Interviewer: The target is Arabidopsis thaliana phosphatidylinositol 4-kinase gamma 6 (PI4KG6): GVEPIPVNGGLGGAYYFRDEKGQSVAIVKPTDEEPFAPNNPKGFVGKALGQPGLKPSVRVGETGFREVAAYLLDYDHFANVPPTALVKITHSVFNVNDGMDGNKSREKKKLVSSKIASFQKFVPHDFDASDHGTSSFPVASVHRIGILDIRILNTDRHGGNLLVKKLDDGGVGRFGQVELIPIDHGLCLPETLEDPYFEWIHWPQASIPFSEEELDYIQSLDPVKDCEMLRRELPMIREACLRVLVLCTVFLKEAAVFGLCLAEIGEMMTREFRAGEEEPSELEMLCIEAKRLTTEQDVLSP

The starting nanobody is: EVQLVESGGGLVQPGGSLTLSCAASGFTVSEDYLAWYRQAPGKKRELVAGIYSGGSTVYMDSVKGRFTISRDNAKNSVYLQMNSLRAEDTAVYYCAAGYTWDSLYEEGFDYWGQGTLVTVSS

The two are predicted to dock like this:
């Protein structure tokens, strides 16, 4: 069909794929074009695949399956993550940084090879949240995205990763209604507890208590089944990532039952800086103490 | 310091069996992708079998049904059971640990053993 168009924004390689009418239908991000990856088209090279990347606990070349994981974990489209899959795709538009990497340029003098990439449905939108006042965002949308972000310990939820689509209806809410679409989940599910980034912590909606519907959804979550599903659908996912998912999901379920709102839960997961030094989050401190207690009781196992 | 030490190579007749072992130190085998690669004289190194952190396995087409990769987390070791060996299986076999790769990401493995020679001849 129509030639894909490289995306100008962001630090990695990304491409709009279009239908025969020229309309974008997907955004494709090859794993070897991520920040620091060998074929990054924007000059952010210098690491091999599998080395620590932009975040220490998210390796270069591993954001693609994280994008898919976020979608697969979004049961019933609760947070509205666009459909995403990991694909093997061949196209001449994809970047190859030729040169001093030994025999590769000579052995590949012909042309394209297949790449592993995330393939996400393109969602038409008007703005992102960084370009739009946040007070008008629906409470339920903020809560649903926040619930997902907590489960996956998203380290990169800023306004630029929330697409805003104006609803052209005279119906629900009448005027100013918007739809939020969370994207760019490549920096979720770190291999260890890290400092998350949840811009929504400071939004008024995050301080509103969860609705009954949201509490029911949270209580229905089963991190053991999450891990079984992810091992089946994304067999390359590291067990360390799954342990983070289990921990954050259990924490969310317990905190919600206790009556904490989205903002309070997010704050407990976030590290603080005091006198220029980073301190462990309250969640991290709870995990350290729990590990100490289980070590003291190894002999008495249940 | 991370080390991978292969053993179990040797001379075997066609149709025979060998078990290769890879003992790991300095890291935990249950946390990473582990693979066996081989390199025949004058040829490029190729993936033989891999095992993901969660236990799922992959094999190159020519060894499916004949080779089995496994690991023993208690011994921090990975194994390659090779049955129905053929002359074309003659190669130096390497153990590797790191990020799990499809055919496009071979260079993503961080740690390699020194190799163990397998010779299949009558």
């Amino acid at each position: 069909g129509v030639e894909p168009i490289p995306v100008n924004g962001g630090l990695g390689g990304a491409y709009y794929f279009r239908d025969e009418k020229g309309q974008s239908v997907a955004i494709v991000k090859p794993t070897d074009e991520e920040p620091f990856a060998p074929n990054n088209p924007k000059g952010f090279v210098g690491k091999a695949l599998g080395q620590p990347g932009l975040k220490p606990s998210v390796r270069v070349g591993e954001t693609g399956f994280r994008e898919v994981a976020a979608y697969l974990l979004d049961y019933d489209h609760f947070a509205n993550v666009p459909p995403t899959a990991l694909v093997k795709i061949t196209h001449s538009v994809f970047n190859v940084n030729d040169g001093m990497d030994g025999n590769k340029s000579r052995e590949k003098k012909k042309l394209v090879s297949s790449k592993i990439a995330s393939f996400q449905k393109f969602v038409p939108h008007d703005f992102d949240a960084s370009d739009h006042g946040t007070s008008s965002f629906p409470v339920a949308s903020v809560h649903r995205i926040g619930i997902l972000d907590i489960r996956i310990l998203n380290t990169d939820r800023h306004g630029g990763n929330l697409l805003v689509k104006k609803l052209d209806d005279g119906g629900v809410g009448r005027f100013g209604q918007v739809e939020l679409i969370p994207i760019d989940h490549g920096l979720c599910l770190p291999e260890t507890l890290e400092d998350p980034y949840f811009e929504w912590i400071h939004w008024p909606q995050a301080s509103i208590p969860f609705s009954e519907e949201e509490l029911d959804y949270i209580q229905s979550l089963d991190p053991v089944k999450d891990c079984e599903m992810l091992r089946r659908e994304l067999p390359m996912i590291r067990e360390a990532c799954l342990r983070v998912l289990v921990l954050c999901t259990v924490f969310l379920k317990e905190a919600a039952v206790f009556g904490l709102c989205l903002a309070e839960i997010g704050e407990m997961m976030t590290r603080e800086f005091r006198a220029g030094e980073e301190e462990p989050s309250e969640l991290e401190m709870l995990c350290i103490e729990a590990k100490r207690l289980t070590t003291e009781q190894d002999v008495l196992s249940p | 310091e991370v080390q991978l030490v292969e053993s179990g190579g040797g001379l075997v007749q066609p149709g025979g069996s060998l078990t290769l072992s890879c003992a790991a130190s300095g890291f935990t085998v249950s946390e990473d992708y582990l693979a066996w690669y081989r390199q025949a004289p004058g040829k490029k190194r190729e993936l033989v079998a891999g095992i993901y952190s969660g236990g799922s396995t992959v094999y190159m087409d020519s060894v499916k049904g004949r080779f089995t990769i496994s690991r023993d987390n208690a011994k921090n070791s990975v194994y390659l059971q090779m049955n129905s060996l053929r002359a074309e299986d003659t190669a130096v076999y390497y153990c590797a640990a790191g990020y799990t790769w499809d055919s496009l990401y071979e260079e993503g493995f961080d740690y390699w053993g020194q190799g163990t020679l397998v010779t299949v001849s009558s």

Designer: All structures and binding changes here are computational predictions, not measurements.

Interviewer: Numbering sequentially along each chain, what does E31D/T100S do to the nanobody?

Designer: Predicted binding is unchanged and stays poor. The substitutions shorten an acid in CDR1 and remove a methyl group in CDR3. Neither the start nor this mutant docks convincingly, so the start remains our template.

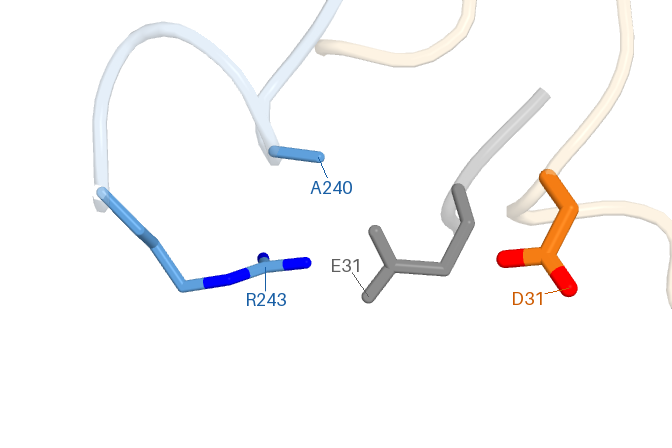
E31D near target A240 and R243, with the old side chain gray, the new one orange and target residues blue. These views use one predicted model apiece and draw its polar contacts as dashes; the description keeps to bonds found in a majority of the models.

Interviewer: What about T100S/E107L?

Designer: Again, predicted binding is unchanged. Pairing the serine with a swap from acid to leucine in CDR3 yields no reliable placement, and the template stays.

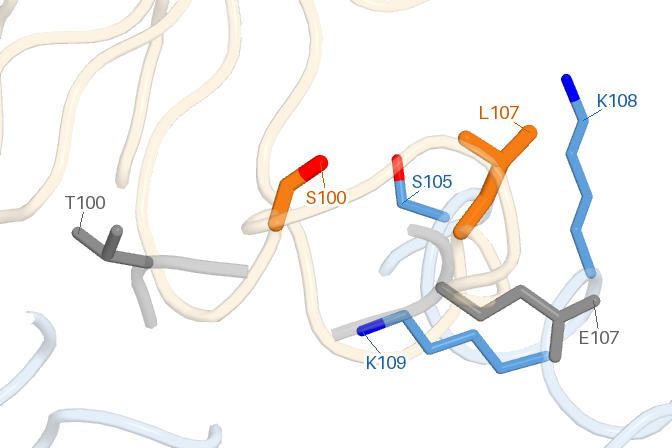
T100S/E107L near target S105, K108 and K109, with the old binder laid onto the new pose.

Interviewer: And T100S/D102Q?

Designer: Predicted binding is just as poor, but this mutant becomes the template. Glutamine removes a negative charge from CDR3, though there are still no trustworthy contacts to compare.

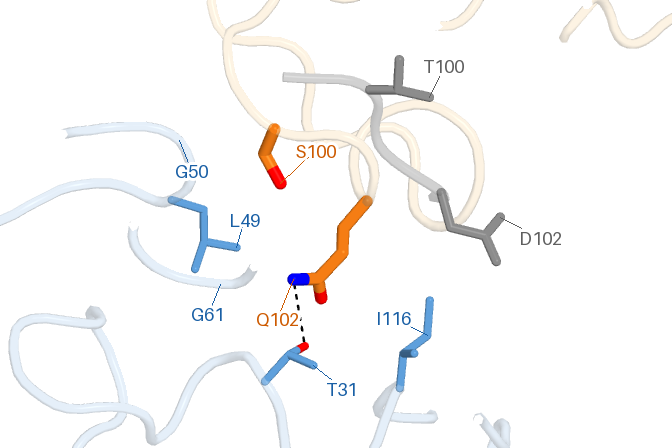
T100S/D102Q beside target T31, L49 and I116.

Interviewer: How does Y33E fare?

Designer: It leaves predicted binding unchanged. With an acid replacing this CDR1 aromatic ring, the docking remains uncertain, so we keep tyrosine.

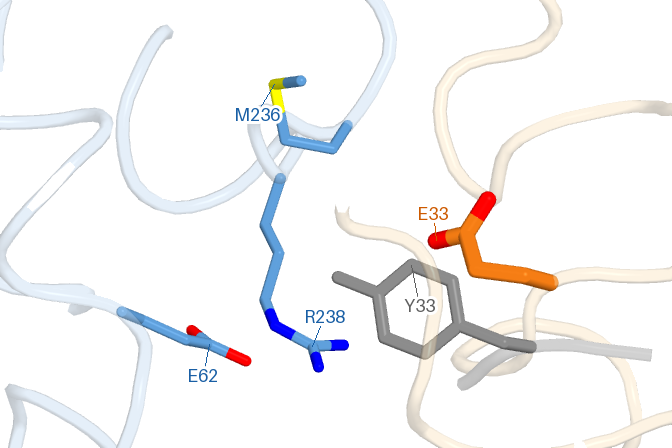
Y33E with target E62, M236 and R238.

Interviewer: What happens with Q102D/Y105F?

Designer: There is no change in predicted binding. Restoring the CDR3 aspartate and removing a nearby hydroxyl does not settle the nanobody on the target. Neither substitution is kept.

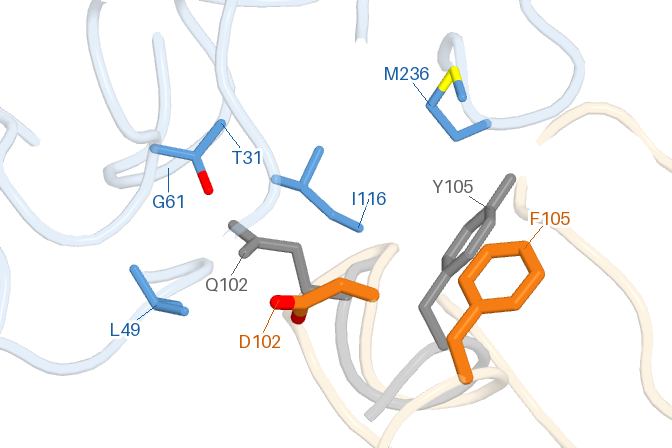
Q102D/Y105F near target T31, L49, I116 and M236.

Interviewer: And Q102M?

Designer: Predicted binding is improved, giving a new template. A credible pose emerges, with methionine resting against target T31, L49 and I116. That largely nonpolar patch plausibly suits its flexible, greasy side chain better than glutamine's polar amide.

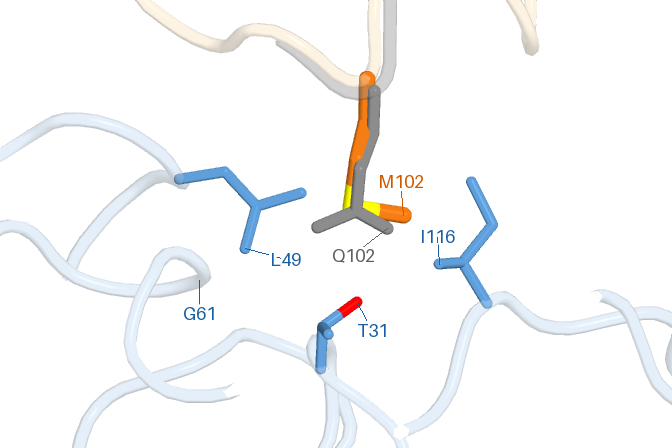
Q102M among target T31, L49, G61 and I116.

Interviewer: What does S56E/V58Y/M102I do?

Designer: It greatly reduces predicted binding. In the template's CDR2, S56 lies against target P235 and V58 has no lasting partner. Adding charge and bulk there, while putting branched isoleucine in methionine's place, leaves no dependable pose. I cannot separate the three effects, and the template stands.

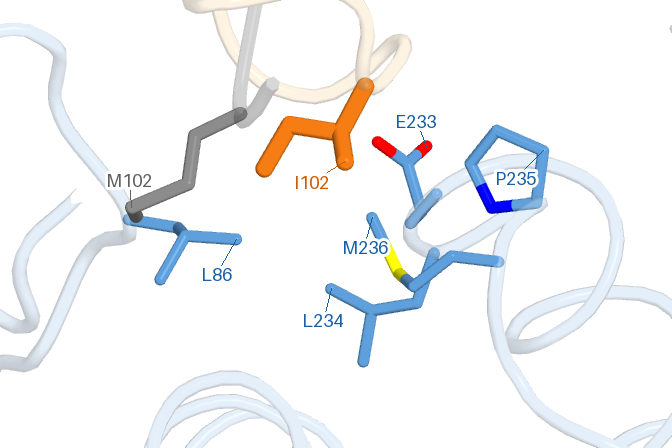
M102I near target L86, P235 and M236, with the old binder overlaid on the new pose.

Interviewer: How about G98P/M102D?

Designer: Predicted binding is sharply reduced, and the mutant is dropped. Its placement becomes uncertain. Binder G98 has no regular target contact, but proline could distort CDR3, while aspartate would bring charge to the patch methionine covers. Either could be responsible.

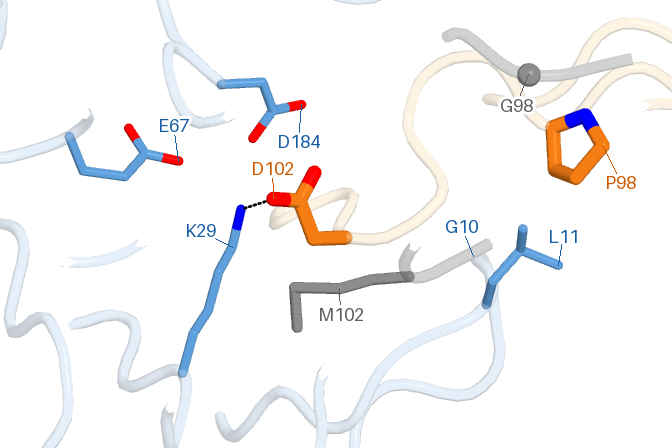
G98P/M102D near target L11, K29 and E67, with the old binder overlaid on the new pose.

Interviewer: What comes of A97R/M102T?

Designer: Predicted binding is slightly improved, and both substitutions enter the template. Position 97, at the base of CDR3, has no consistent target contact before or after. Threonine only grazes target T31 and L49, giving up methionine's packing. Elsewhere, binder D32 gains salt bridges to target R59 and R238, and binder S53 gains a hydrogen bond to the target's E239 backbone. The benefit may be indirect, and neither substitution can claim it alone.

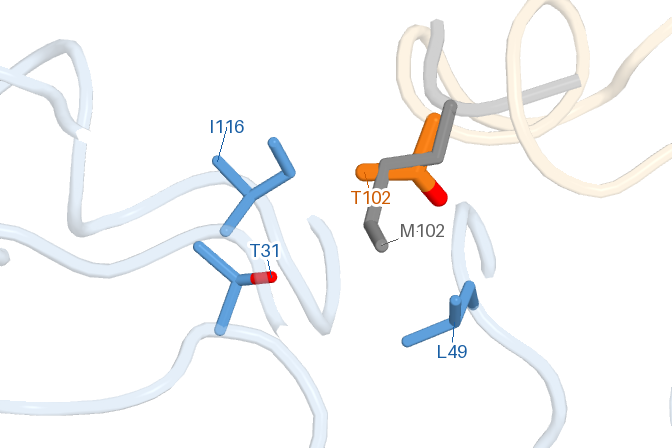
M102T beside target T31, L49 and I116.

Interviewer: And Y52L?

Designer: That brings a large reduction in predicted binding, so tyrosine stays. Its ring, in CDR2, lies against target P235 and M236, whereas leucine gives no reliable pose. Being hydrophobic is apparently not enough, and the broad, flat ring may be what matters.

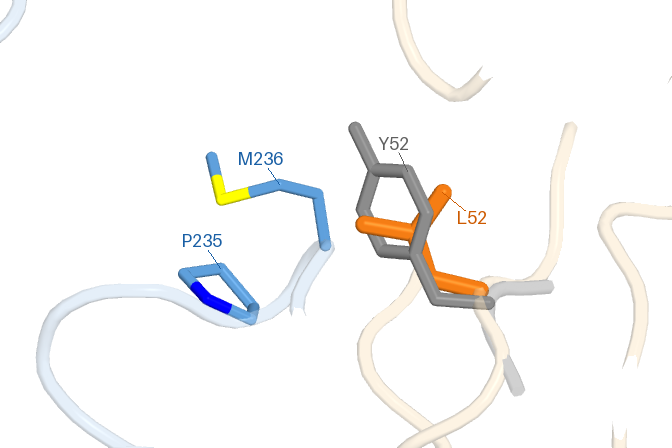
Y52L beside target P235 and M236.

Interviewer: What about D32Q/Y33D?

Designer: Predicted binding is strongly reduced, and the template is retained. There, binder D32 pairs with target R59 and R238, while binder Y33 hydrogen-bonds to the target's M236 backbone and to R238, which it also leans on. The mutant no longer docks convincingly. Moving the CDR1 acid along by one position seems not to replace those interactions.

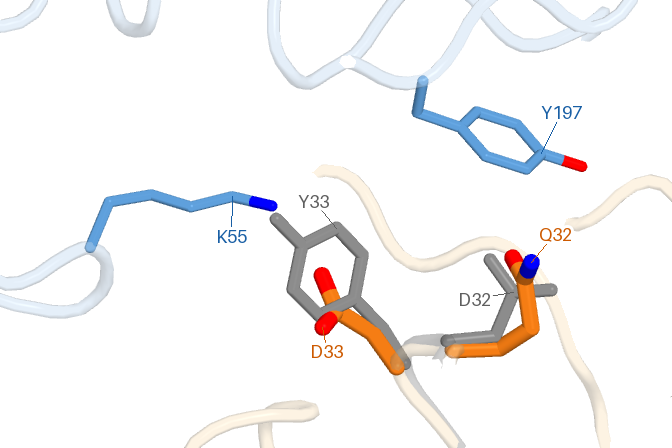
D32Q/Y33D near target K55 and Y197, with the old binder superimposed on the new pose.

Interviewer: How does S100P/S103E fare?

Designer: Predicted binding is greatly improved, making this the template. The pose shifts: serine at 100 lies against target L49, whereas proline meets target M236. Binder Y99 gains hydrogen bonds to target T31 and the G61 backbone, and also nestles against G61. Binder Y33 gives up its hydrogen bonds and its packing against target R238. Position 103 has no steady partner either way. Proline may stiffen CDR3 in a useful shape, though the glutamate could also contribute.

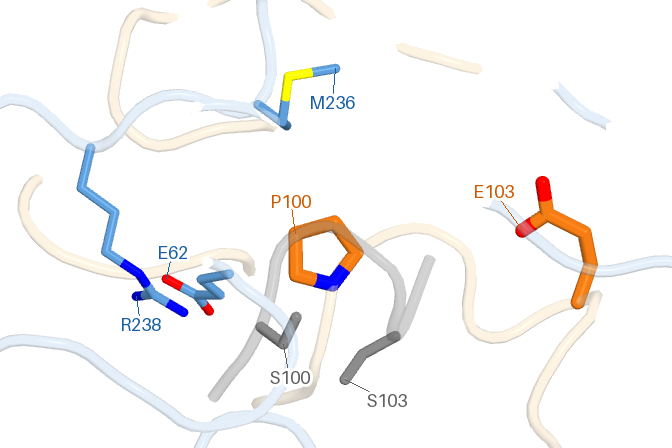
S100P/S103E near target E62, M236 and R238, with the old binder superimposed on the new pose.

Interviewer: And E31D/E106Y?

Designer: This pair reduces predicted binding and is not kept. The shorter acid at 31 preserves the salt bridge to target R243 and adds a hydrogen bond from its own backbone to target R238. Neither residue at 106, in CDR3, holds a target contact, while binder Y105 gains contacts with target T31 and K115. The contacts do not explain the decline.

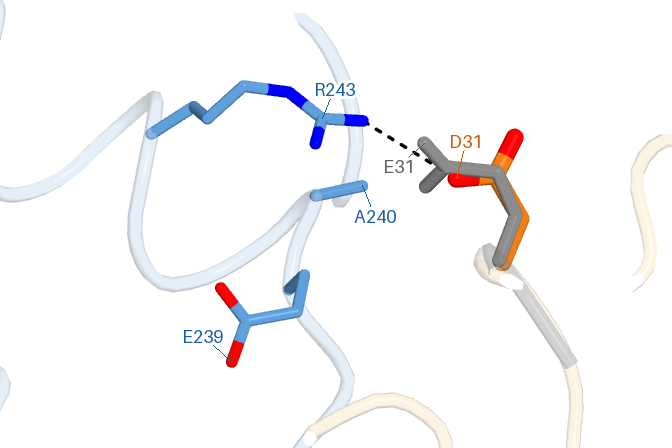
E31D with target E239, A240 and R243.

Interviewer: What does D32N/V58I do?

Designer: Predicted binding is reduced, so the template stays. Asparagine only brushes target R59 and R238, where aspartate forms salt bridges, and position 58 still has no lasting contact. Binder Y99 loses its hydrogen bond to target T31, although binder Y105 gains one there and binder E31 bonds to the target's A240 backbone. The missing charge is the likeliest cause, but V58I cannot be excluded.

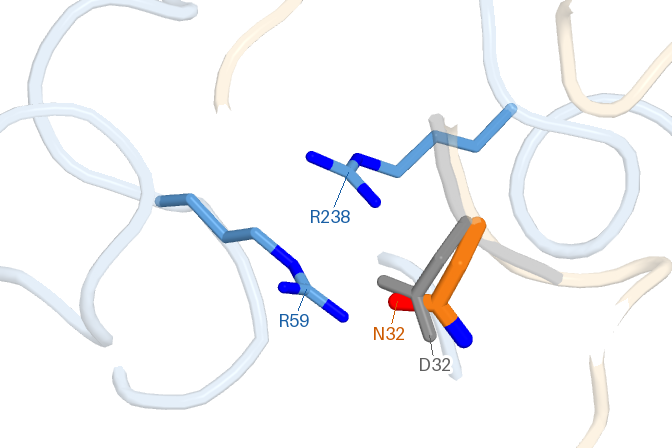
D32N beside target R59 and R238.

Interviewer: What happens with P100S/E106Y?

Designer: Predicted binding is greatly reduced, and neither substitution carries forward. Serine still touches target M236 and even hydrogen-bonds to its backbone, while position 106 remains without a partner. Other contacts appear, but binder R97 now sits close to target R59, positive against positive. That repulsion or a looser loop may outweigh the gains. E106Y also occurs in an earlier mutant with reduced predicted binding, so it may share the blame.

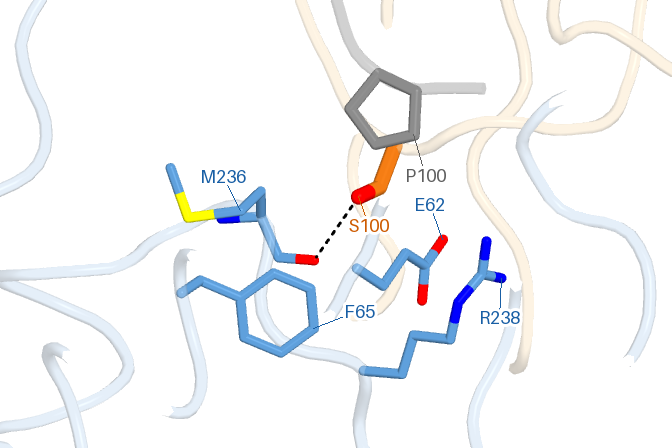
P100S among target E62, F65, M236 and R238.

Interviewer: How about S53D/Y99F?

Designer: It reduces predicted binding by a wide margin and is set aside. Aspartate at 53, in CDR2, keeps serine's contacts with target R238 and E239. Phenylalanine loses tyrosine's hydrogen bonds to target T31 and G61, and its packing moves from target L49, G61 and E62 to G50, R59 and R238. Despite some new packing elsewhere, binder E31 and D32 lose their salt bridges to target R243 and R59, respectively, and binder Y105 loses its bond to the target's I116 backbone. The hydroxyl may anchor the ring, though the added acid could also disturb the interface.

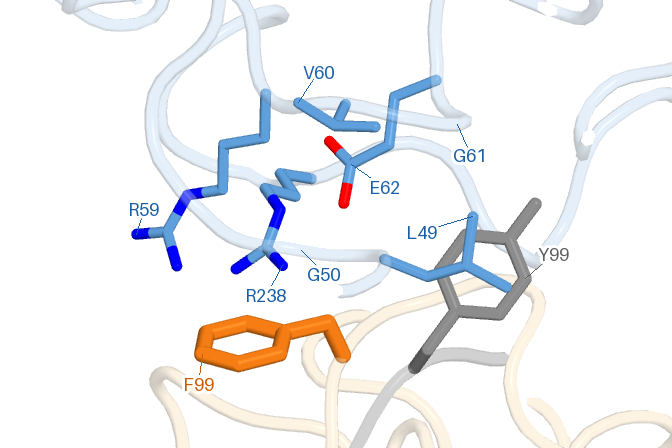
Y99F among target L49, G50, R59, G61 and R238.

Interviewer: Which design comes out best overall?

Designer: The one carrying A97R/T100P/D102T/S103E. Its predicted binding is greatly improved over the start, with moderate confidence in the modelled interface. Its sequence is: EVQLVESGGGLVQPGGSLTLSCAASGFTVSEDYLAWYRQAPGKKRELVAGIYSGGSTVYMDSVKGRFTISRDNAKNSVYLQMNSLRAEDTAVYYCARGYPWTELYEEGFDYWGQGTLVTVSS

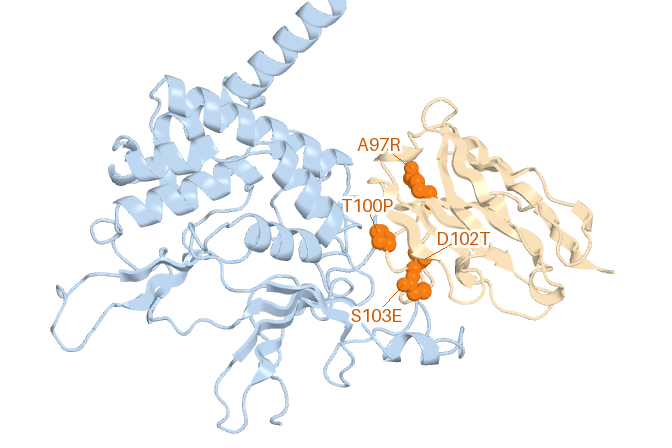
The whole final complex, with the target pale blue, the binder pale orange and side chains that differ from the start as orange spheres.

Interviewer: What does this target want from a binder?

Designer: The predictions favor CDR1 acids facing target arginines: binder E31 with R243, and binder D32 with R59 and R238. In CDR2, they favor aromatic Y52 against target P235 and M236, with small, polar S53 bonding to the target's E239 backbone.

In CDR3, the favored design has Y99 hydrogen-bonding to target T31 and G61, and rigid P100 against target M236. The binder's large hydrophobic W101, L104 and Y105 gather around target I116 and reach target L86, K88 and L49, respectively, though no mutant isolates their contributions.

The clearest thing to avoid is leucine at binder position 52. With less certainty, because those substitutions come in combinations, the predictions also disfavor neutralizing binder D32, removing the Y99 hydroxyl or returning P100 to serine.